The target is a glutaredoxin family protein from Thalassolituus, with the sequence: MQRILILLIAAGAAYYVLNPSSSGTTPSAASGRVYIEPGAYRNVQVELYATDWCPYCKQARAFMDKEGISYIEYNVEQDVAALQRQKALLGEKYNPSKANVPFFVANGHTKKGYSEARFIKFLQIAAAAPK

The starting binder is a nanobody (VHH), numbered sequentially along its chain: QVQLVESGGGLVQAGGSLRLSCAASGSLSNIISMGWYRQAPGKQRELVAAIISRGGRIYADSVKGRFTISRDNAKNTVYLQMNSLKPGDTAVYYCNLERREGGIDYEYWGQGTQVTVSS

Co-folded model of the target and the binder:
Amino acid sequence: MQRILILLIAAGAAYYVLNPSSSGTTPSAASGRVYIEPGAYRNVQVELYATDWCPYCKQARAFMDKEGISYIEYNVEQDVAALQRQKALLGEKYNPSKANVPFFVANGHTKKGYSEARFIKFLQIAAAAPK
Amino acid sequence: QVQLVESGGGLVQAGGSLRLSCAASGSLSNIISMGWYRQAPGKQRELVAAIISRGGRIYADSVKGRFTISRDNAKNTVYLQMNSLKPGDTAVYYCNLERREGGIDYEYWGQGTQVTVSS
Repeated sequence: MQRILILLIAAGAAYYVLNPSSSGTTPSAASGRVYIEPGAYRNVQVELYATDWCPYCKQARAFMDKEGISYIEYNVEQDVAALQRQKALLGEKYNPSKANVPFFVANGHTKKGYSEARFIKFLQIAAAAPK
Repeated sequence: QVQLVESGGGLVQAGGSLRLSCAASGSLSNIISMGWYRQAPGKQRELVAAIISRGGRIYADSVKGRFTISRDNAKNTVYLQMNSLKPGDTAVYYCNLERREGGIDYEYWGQGTQVTVSS
């Protein structure tokens, strides 16, 4: 068990080794696992339903700008048709008492709310969808 | 609706292993993904691992090579095998399921199960 501390240091070194491979294609997992590189968002164009003031909408824009993700934005306070589409797409998840932004649509998939972790997964789901 | 029941959390020493299970029940047609997130105190919830039904498995960089996600389709259960656990893996682990119905994606969460890794 004293070698566990060395393994933790070696795990840091292994992280270093794994990290250099991030500049290239991740090898296919021989054990049936597939690692999906961040930024592999091919065939994804995002529709963002938002407002100008929404803090999480600002975070989503910043992420998509940084990652070079193509998006079209609708302001649901100024675009009645966009608001109606959002209500239809949210269905039972639409909350008339609260803001329902940001809301995303990509390749037929939908997502309400933003966190980077949930959004990265959403983009990968959308990228795997048929067009 | 969908219910997600997590089990397998607990206290374990660094270097040890745990296996988390998440059994899904209810309206389970058209599952898009099943997976695990975690949230440590004072941190944002982060993705740990997921199986995307039309894609492969995804893992956070911090767990790749140590954690393995698998799914038993007959039981609608997803598992997370966690090996070589580190104190930094301490968190509440949440099961997540996404499914499509009527052109709408629905997201469901479990109650969370605590994993504590002692040094």

All structures and binding effects described here are computed, not measured.

The first variant combines R100M and D105N in the binder's CDR3. R100 hydrogen-bonds to target H109 and the backbone of G108, while D105 bonds to target H109 and the backbone of T110. The variant is predicted to bind far worse. N105 keeps the aspartate's bonds, but M100 only rests against H109, and the binder shifts. Methionine cannot donate a side-chain hydrogen bond, which may explain the loss, although the missing charge at 105 could also matter.

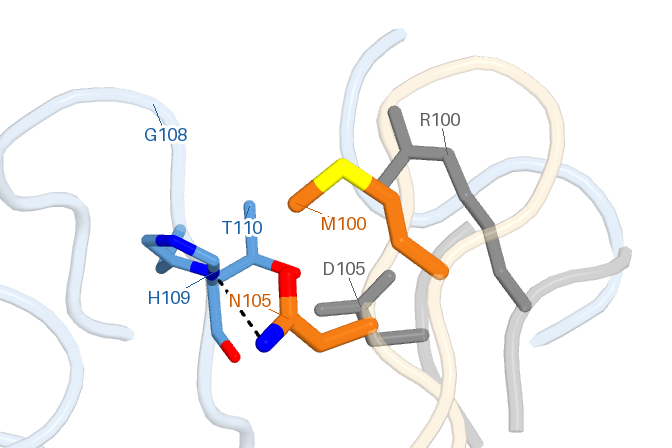
R100M and D105N beside target G108, H109 and T110, with old side chains gray, new ones orange and target residues blue. Dashes in these pictures mark polar contacts in a single prediction; the discussion ignores those that don't recur across predictions.

The starting design remains the parent sequence for G56D and E107M. G56, in CDR2, has no steady contact, whereas E107, in CDR3, forms salt bridges with target K111 and R118. The pair is predicted to be severely damaging, and no reliable binding arrangement emerges. Removing an acid from between two basic residues is a plausible cause, but G56D may contribute.

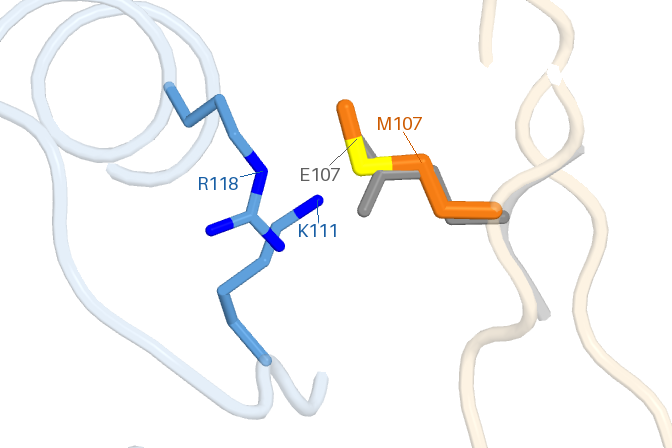
E107M near target K111 and R118, overlaid on the parent's pose.

I52G and I104R replace two hydrophobic side chains. I52, in CDR2, lies against target Q124 and I125, and I104, in CDR3, against target L89. This variant is far inferior by the score and cannot be placed with confidence. Glycine removes a nonpolar surface and arginine brings charge toward a leucine, so either change could be responsible.

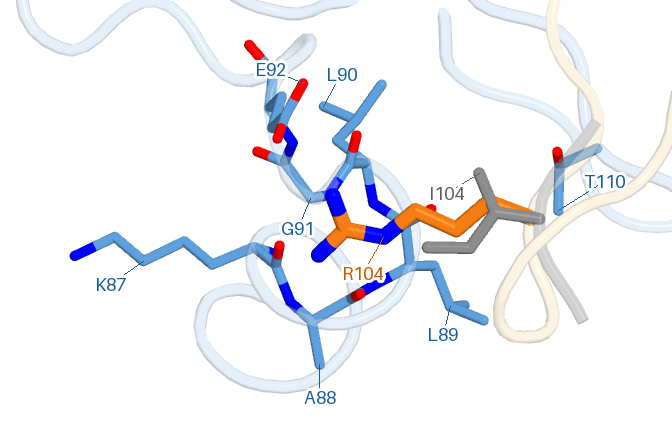
I104R near target L89, L90 and T110, overlaid on the parent's pose.

The next variant carries G55S and E98S. G55, in CDR2, only grazes target A128, while E98, in CDR3, pairs with target K111 and K121. The modelled interface deteriorates sharply, leaving the binder's position uncertain. Serine is too short and lacks the charge to bridge two lysines, which makes E98S the likelier cause.

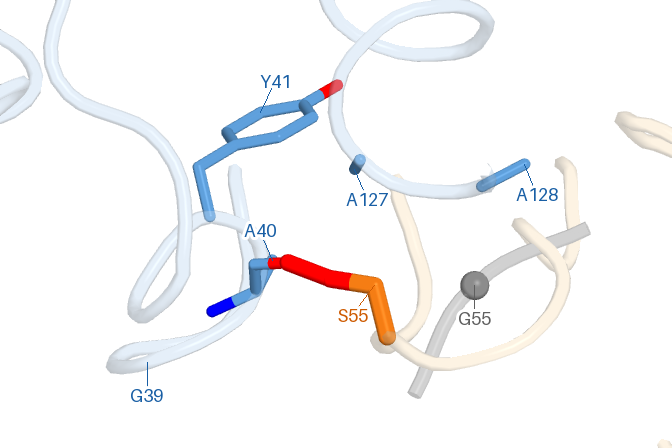
G55S with target residues including A127 and A128.

R54H and R57I exchange two arginines in CDR2. R54 rests against target P130, and R57 has no lasting contact. The variant is predicted to bind better and becomes the parent sequence. In a shifted pose, H54 still meets P130, while I57 lies against target R33 and forms backbone hydrogen bonds with V34 and I36. Binder Y59 also gains contact with target Y35, although A50 leaves target K121 and I52 leaves target Q124. Isoleucine favors an extended backbone, and shedding positive charge may ease the approach to R33, but the two changes cannot be credited separately.

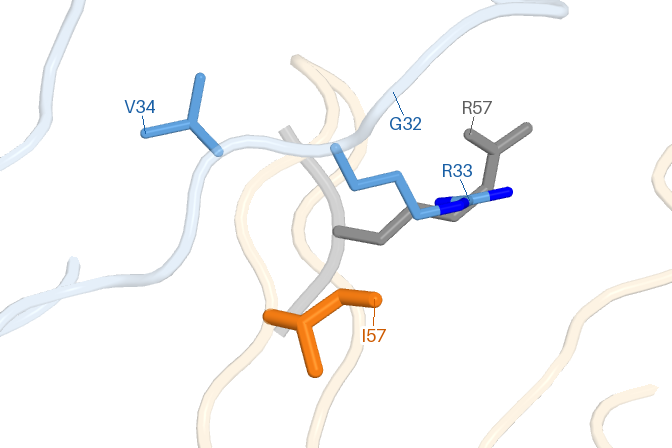
R57I beside target G32, R33 and V34.

G55D is now made alone. In the new parent sequence, G55 forms a backbone hydrogen bond with target V34. The change is predicted to be tolerated, with essentially no gain or loss, and is not kept. D55 makes the same bond, which needs no particular side chain, while binder H54 loses touch with target P130.

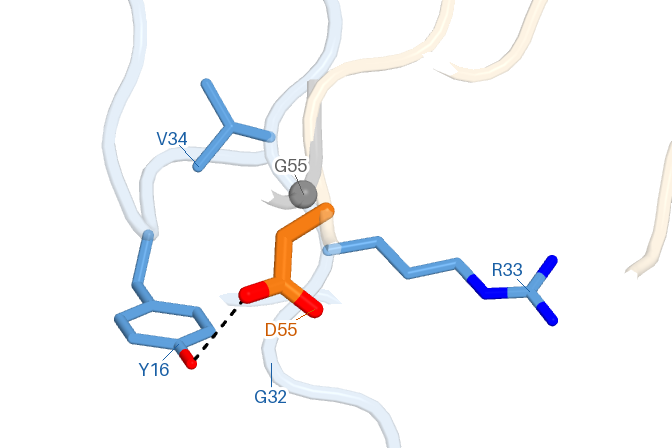
G55D near target R33 and V34, with the parent overlaid on the new pose.

In CDR1, S33R replaces a serine that hydrogen-bonds to target K121. Predicted binding is far worse, and no dependable complex is obtained. A long, positive side chain probably both crowds this site and repels the lysine.

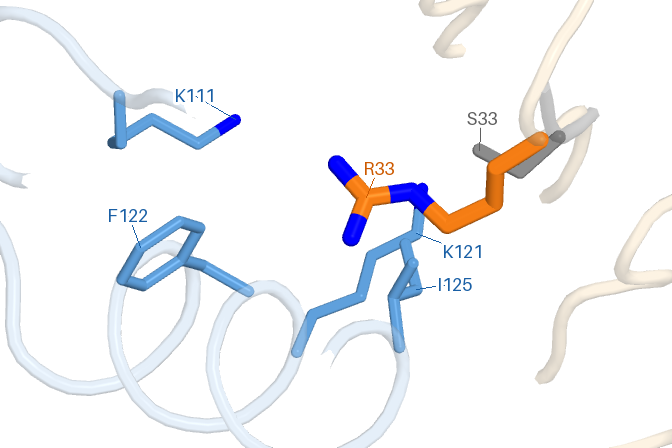
S33R near target K111, K121 and I125, overlaid on the parent's pose.

H54G and I57R return to CDR2, where H54 touches target P130 and I57 runs alongside target R33, V34 and I36. The variant is inferior by the score. The binder moves, G54 has no steady partner, and R57 only brushes target V34 to I36. Losing the backbone pairing on restoring arginine supports a role for I57, though the side chain lost at 54 may count as well.

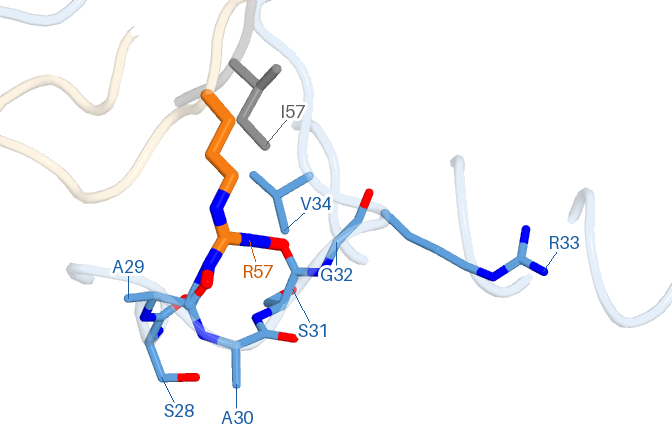
I57R beside target residues S28 to V34.

The single change E98A removes the carboxylate that bridges target K111 and K121. It is predicted to be highly damaging, and the binder finds no convincing placement. Because nothing else changes, E98 itself is shown to matter in the model, most likely through its salt bridges. Its loss would also suffice to explain the earlier result with E98S.

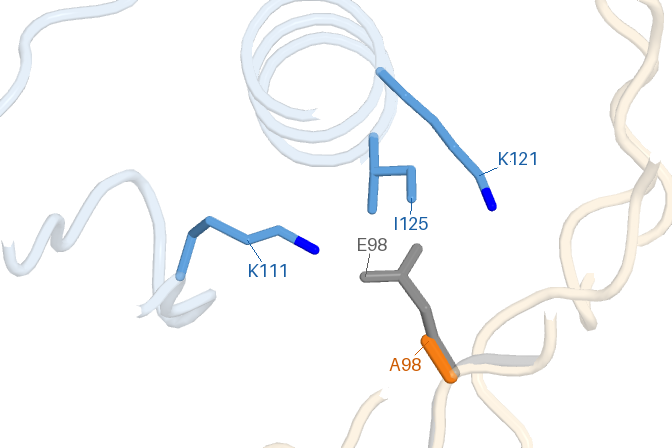
E98A near target K111, K121 and I125, overlaid on the parent's pose.

E98L and D105Y replace two CDR3 acids, the first paired with target K111 and K121, the second bonded to target H109 and T110. The modelled interface deteriorates greatly, with no trustworthy pose. Leucine offers more bulk than alanine but still no charge for the lysines. That alone could account for the outcome, so little is learned about tyrosine at 105.

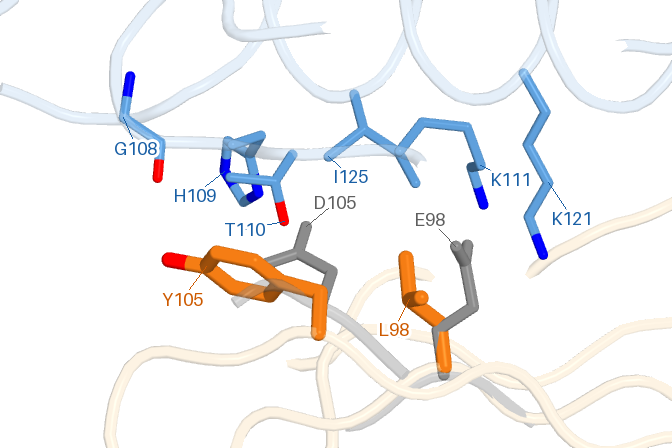
E98L and D105Y near target H109, T110, K111 and K121, overlaid on the parent's pose.

N96L alters another CDR3 residue, an asparagine that hydrogen-bonds to target K121. This variant is predicted to bind much worse, and its position on the target is unresolved. Leucine is similar in size but cannot accept a hydrogen bond, so it probably leaves the lysine's charged tip against a nonpolar surface.

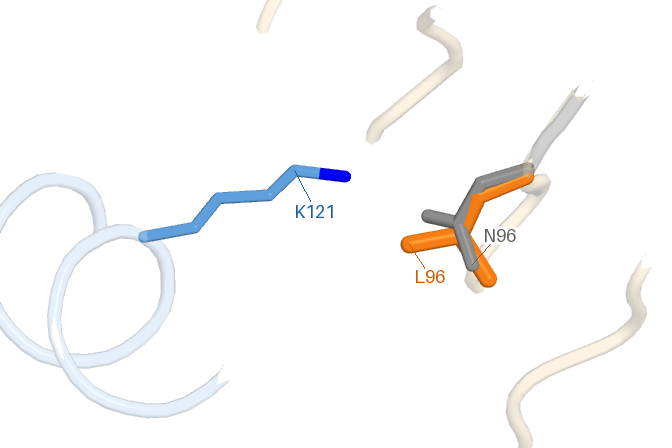
N96L beside target K121, overlaid on the parent's pose.

Y106D replaces a CDR3 tyrosine that leans against target K93. The change is predicted to be advantageous and is carried into the parent sequence. D106 keeps the contact and adds a salt bridge to K93, and as the pose adjusts, binder E101 pairs with the same lysine. Charge pairing appears to suit K93 better than an aromatic ring does.

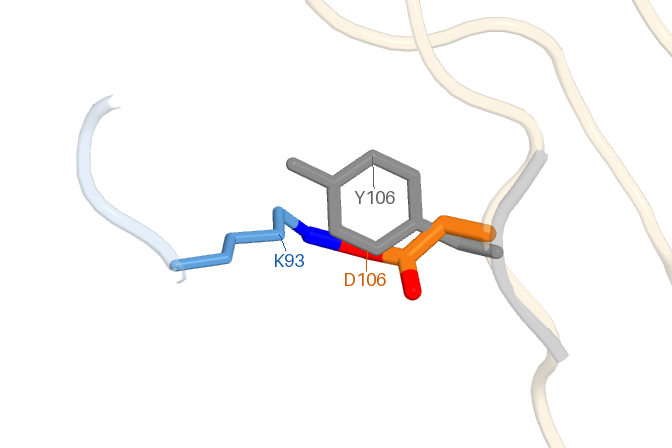
Y106D beside target K93.

The following variant joins H54Y with G55D. H54 touches target P130, while G55 has no steady contact in the current pose. The modelled interface improves, and both changes are kept. With another shift of the binder, Y54 hydrogen-bonds to target H109 and lies against H109, A128, A129 and P130, while D55 makes a backbone bond with target V34. The larger ring and its hydroxyl probably supply much of the gain, since G55D alone was neutral, although that was in an earlier parent sequence.

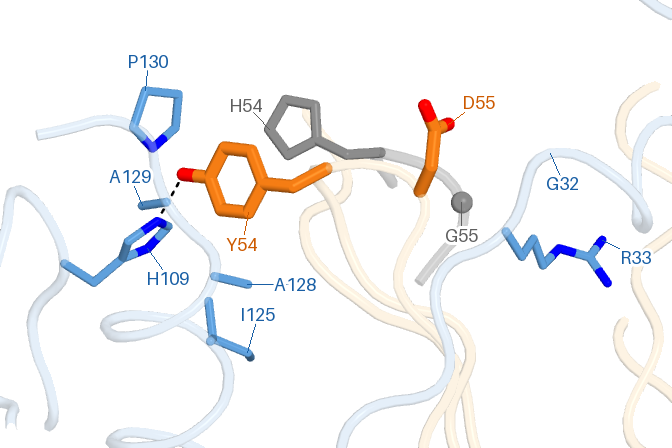
H54Y and G55D near target R33, H109 and A128 to P130, with the parent overlaid on the new pose.

S33W puts tryptophan in place of the CDR1 serine bonded to target K121. The result is far inferior by the score. W33 touches the lysine without the hydrogen bond, and the binder is displaced: I32 leaves target H109, and framework Y37 leaves target A117 and R118. Near target E37, binder K64 gains a salt bridge but binder D61 meets a like charge. Together with S33R, this suggests that the site needs a small polar residue.

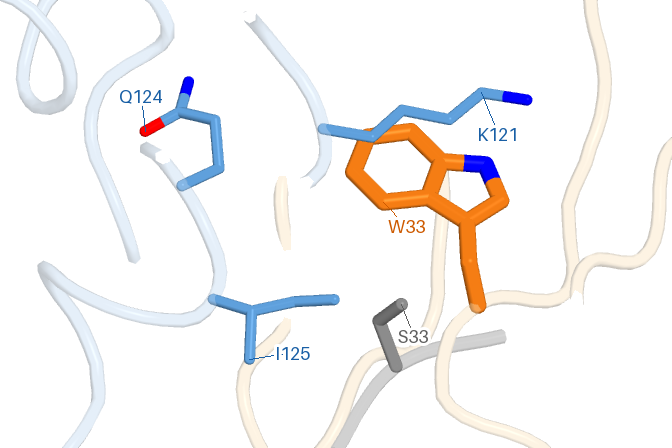
S33W beside target K121, Q124 and I125.

G56I and E98D come next. G56 lightly contacts target V34 and I36, and E98 spans target K111 and K121. The combination is predicted to be very damaging. I56 meets target I36 and A128, while D98 keeps the bridge to K121 but loses K111. The binder shifts, separating S33 from target K121 and Y37 from target A117 and R118. Aspartate may be too short to serve both lysines, though added bulk at 56 could also force the movement.

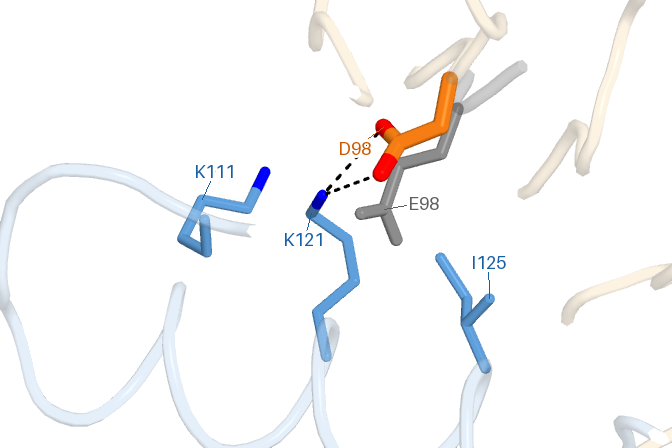
E98D beside target K111, K121 and I125.

I104A and E107W both lie in CDR3. I104 now nestles against target L90, K93 and T110, and E107 forms salt bridges with target K111 and R118. Predicted binding is again much worse, with no well-defined complex. Alanine gives up nonpolar surface and tryptophan gives up charge, and their separate costs cannot be determined.

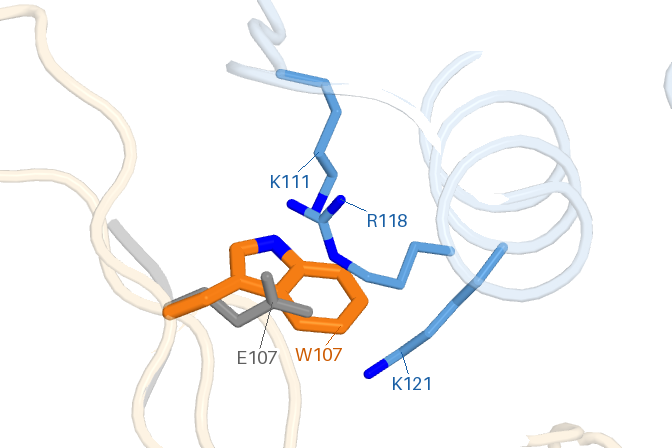
E107W near target K111, R118 and K121, overlaid on the parent's pose.

Y59D and N96G change a CDR2 tyrosine that rests against target Y35 and the asparagine bonded to target K121. The variant is predicted to bind worse. D59 still touches Y35, presumably less effectively than a ring, and G96 makes no lasting contact. The penalty is milder than with N96L, perhaps because glycine leaves room for water around the lysine, though the parent sequences differ.

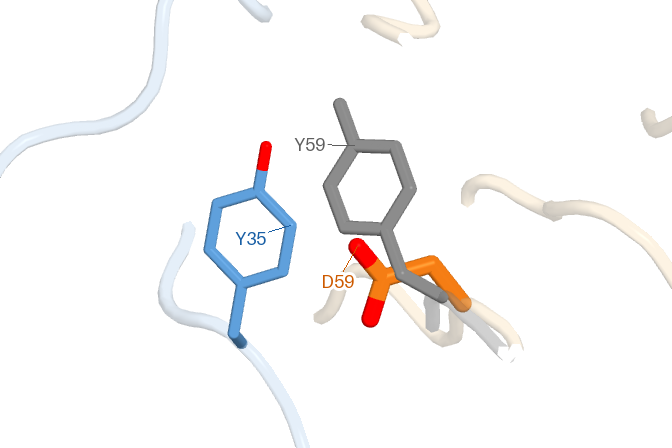
Y59D beside target Y35.

Y54D and D105E replace the tyrosine that spans target H109 and A128 to P130, and the aspartate bonded to target H109 and T110. The modelled interface deteriorates markedly. D54 loses all of the tyrosine's contacts and only skims target R33. E105 retains most of its contacts but loses a bond to the T110 backbone, while binder I32 leaves H109 and binder I104 leaves T110. The missing ring is the more obvious cause, but the longer acid may also disturb the loop.

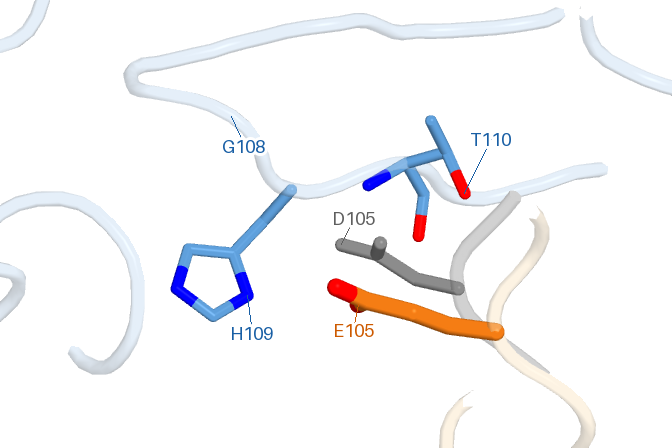
D105E beside target G108, H109 and T110.

The best design is therefore the variant that introduced H54Y and G55D. It differs from the start by R54Y, G55D, R57I and Y106D, has a confidently modelled interface, and is predicted to bind far better.

Its sequence is: QVQLVESGGGLVQAGGSLRLSCAASGSLSNIISMGWYRQAPGKQRELVAAIISYDGIIYADSVKGRFTISRDNAKNTVYLQMNSLKPGDTAVYYCNLERREGGIDDEYWGQGTQVTVSS

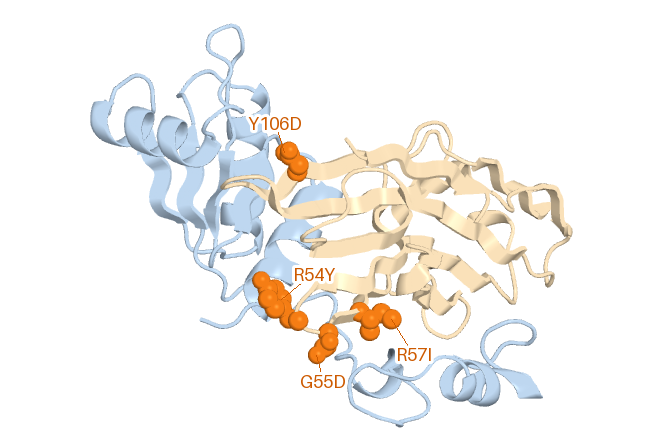
The final complex, with the target pale blue, the binder pale orange and side chains that differ from the start as orange spheres.

For this target, the predictions favor a binder that meets basic residues with well-placed acids. The clearest evidence is for glutamate at binder position 98, between target K111 and K121, and aspartate at 106, which joins binder E101 at target K93. Target K121 also calls for the compact hydrogen-bonding side chains of binder S33 and N96. Binder E107 at target K111 and R118, and binder R100 and D105 along target G108 to T110, appear worth keeping, although none was changed alone.

Elsewhere the predictions favor nonpolar and aromatic contacts: tyrosine at binder position 54 against target H109 and A128 to P130, isoleucine at 57 with its backbone paired to target V34 and I36, and tyrosine at 59 against target Y35. Binder I52 and I104 cover target I125 and L90, respectively. These preferences rest on paired changes and are less certain, and position 55 accepts either glycine or aspartate. The changes to avoid are bulk or positive charge at 33, leucine at 96, loss of the charge and probably the reach of E98, and replacements that strip the large side chains from CDR2.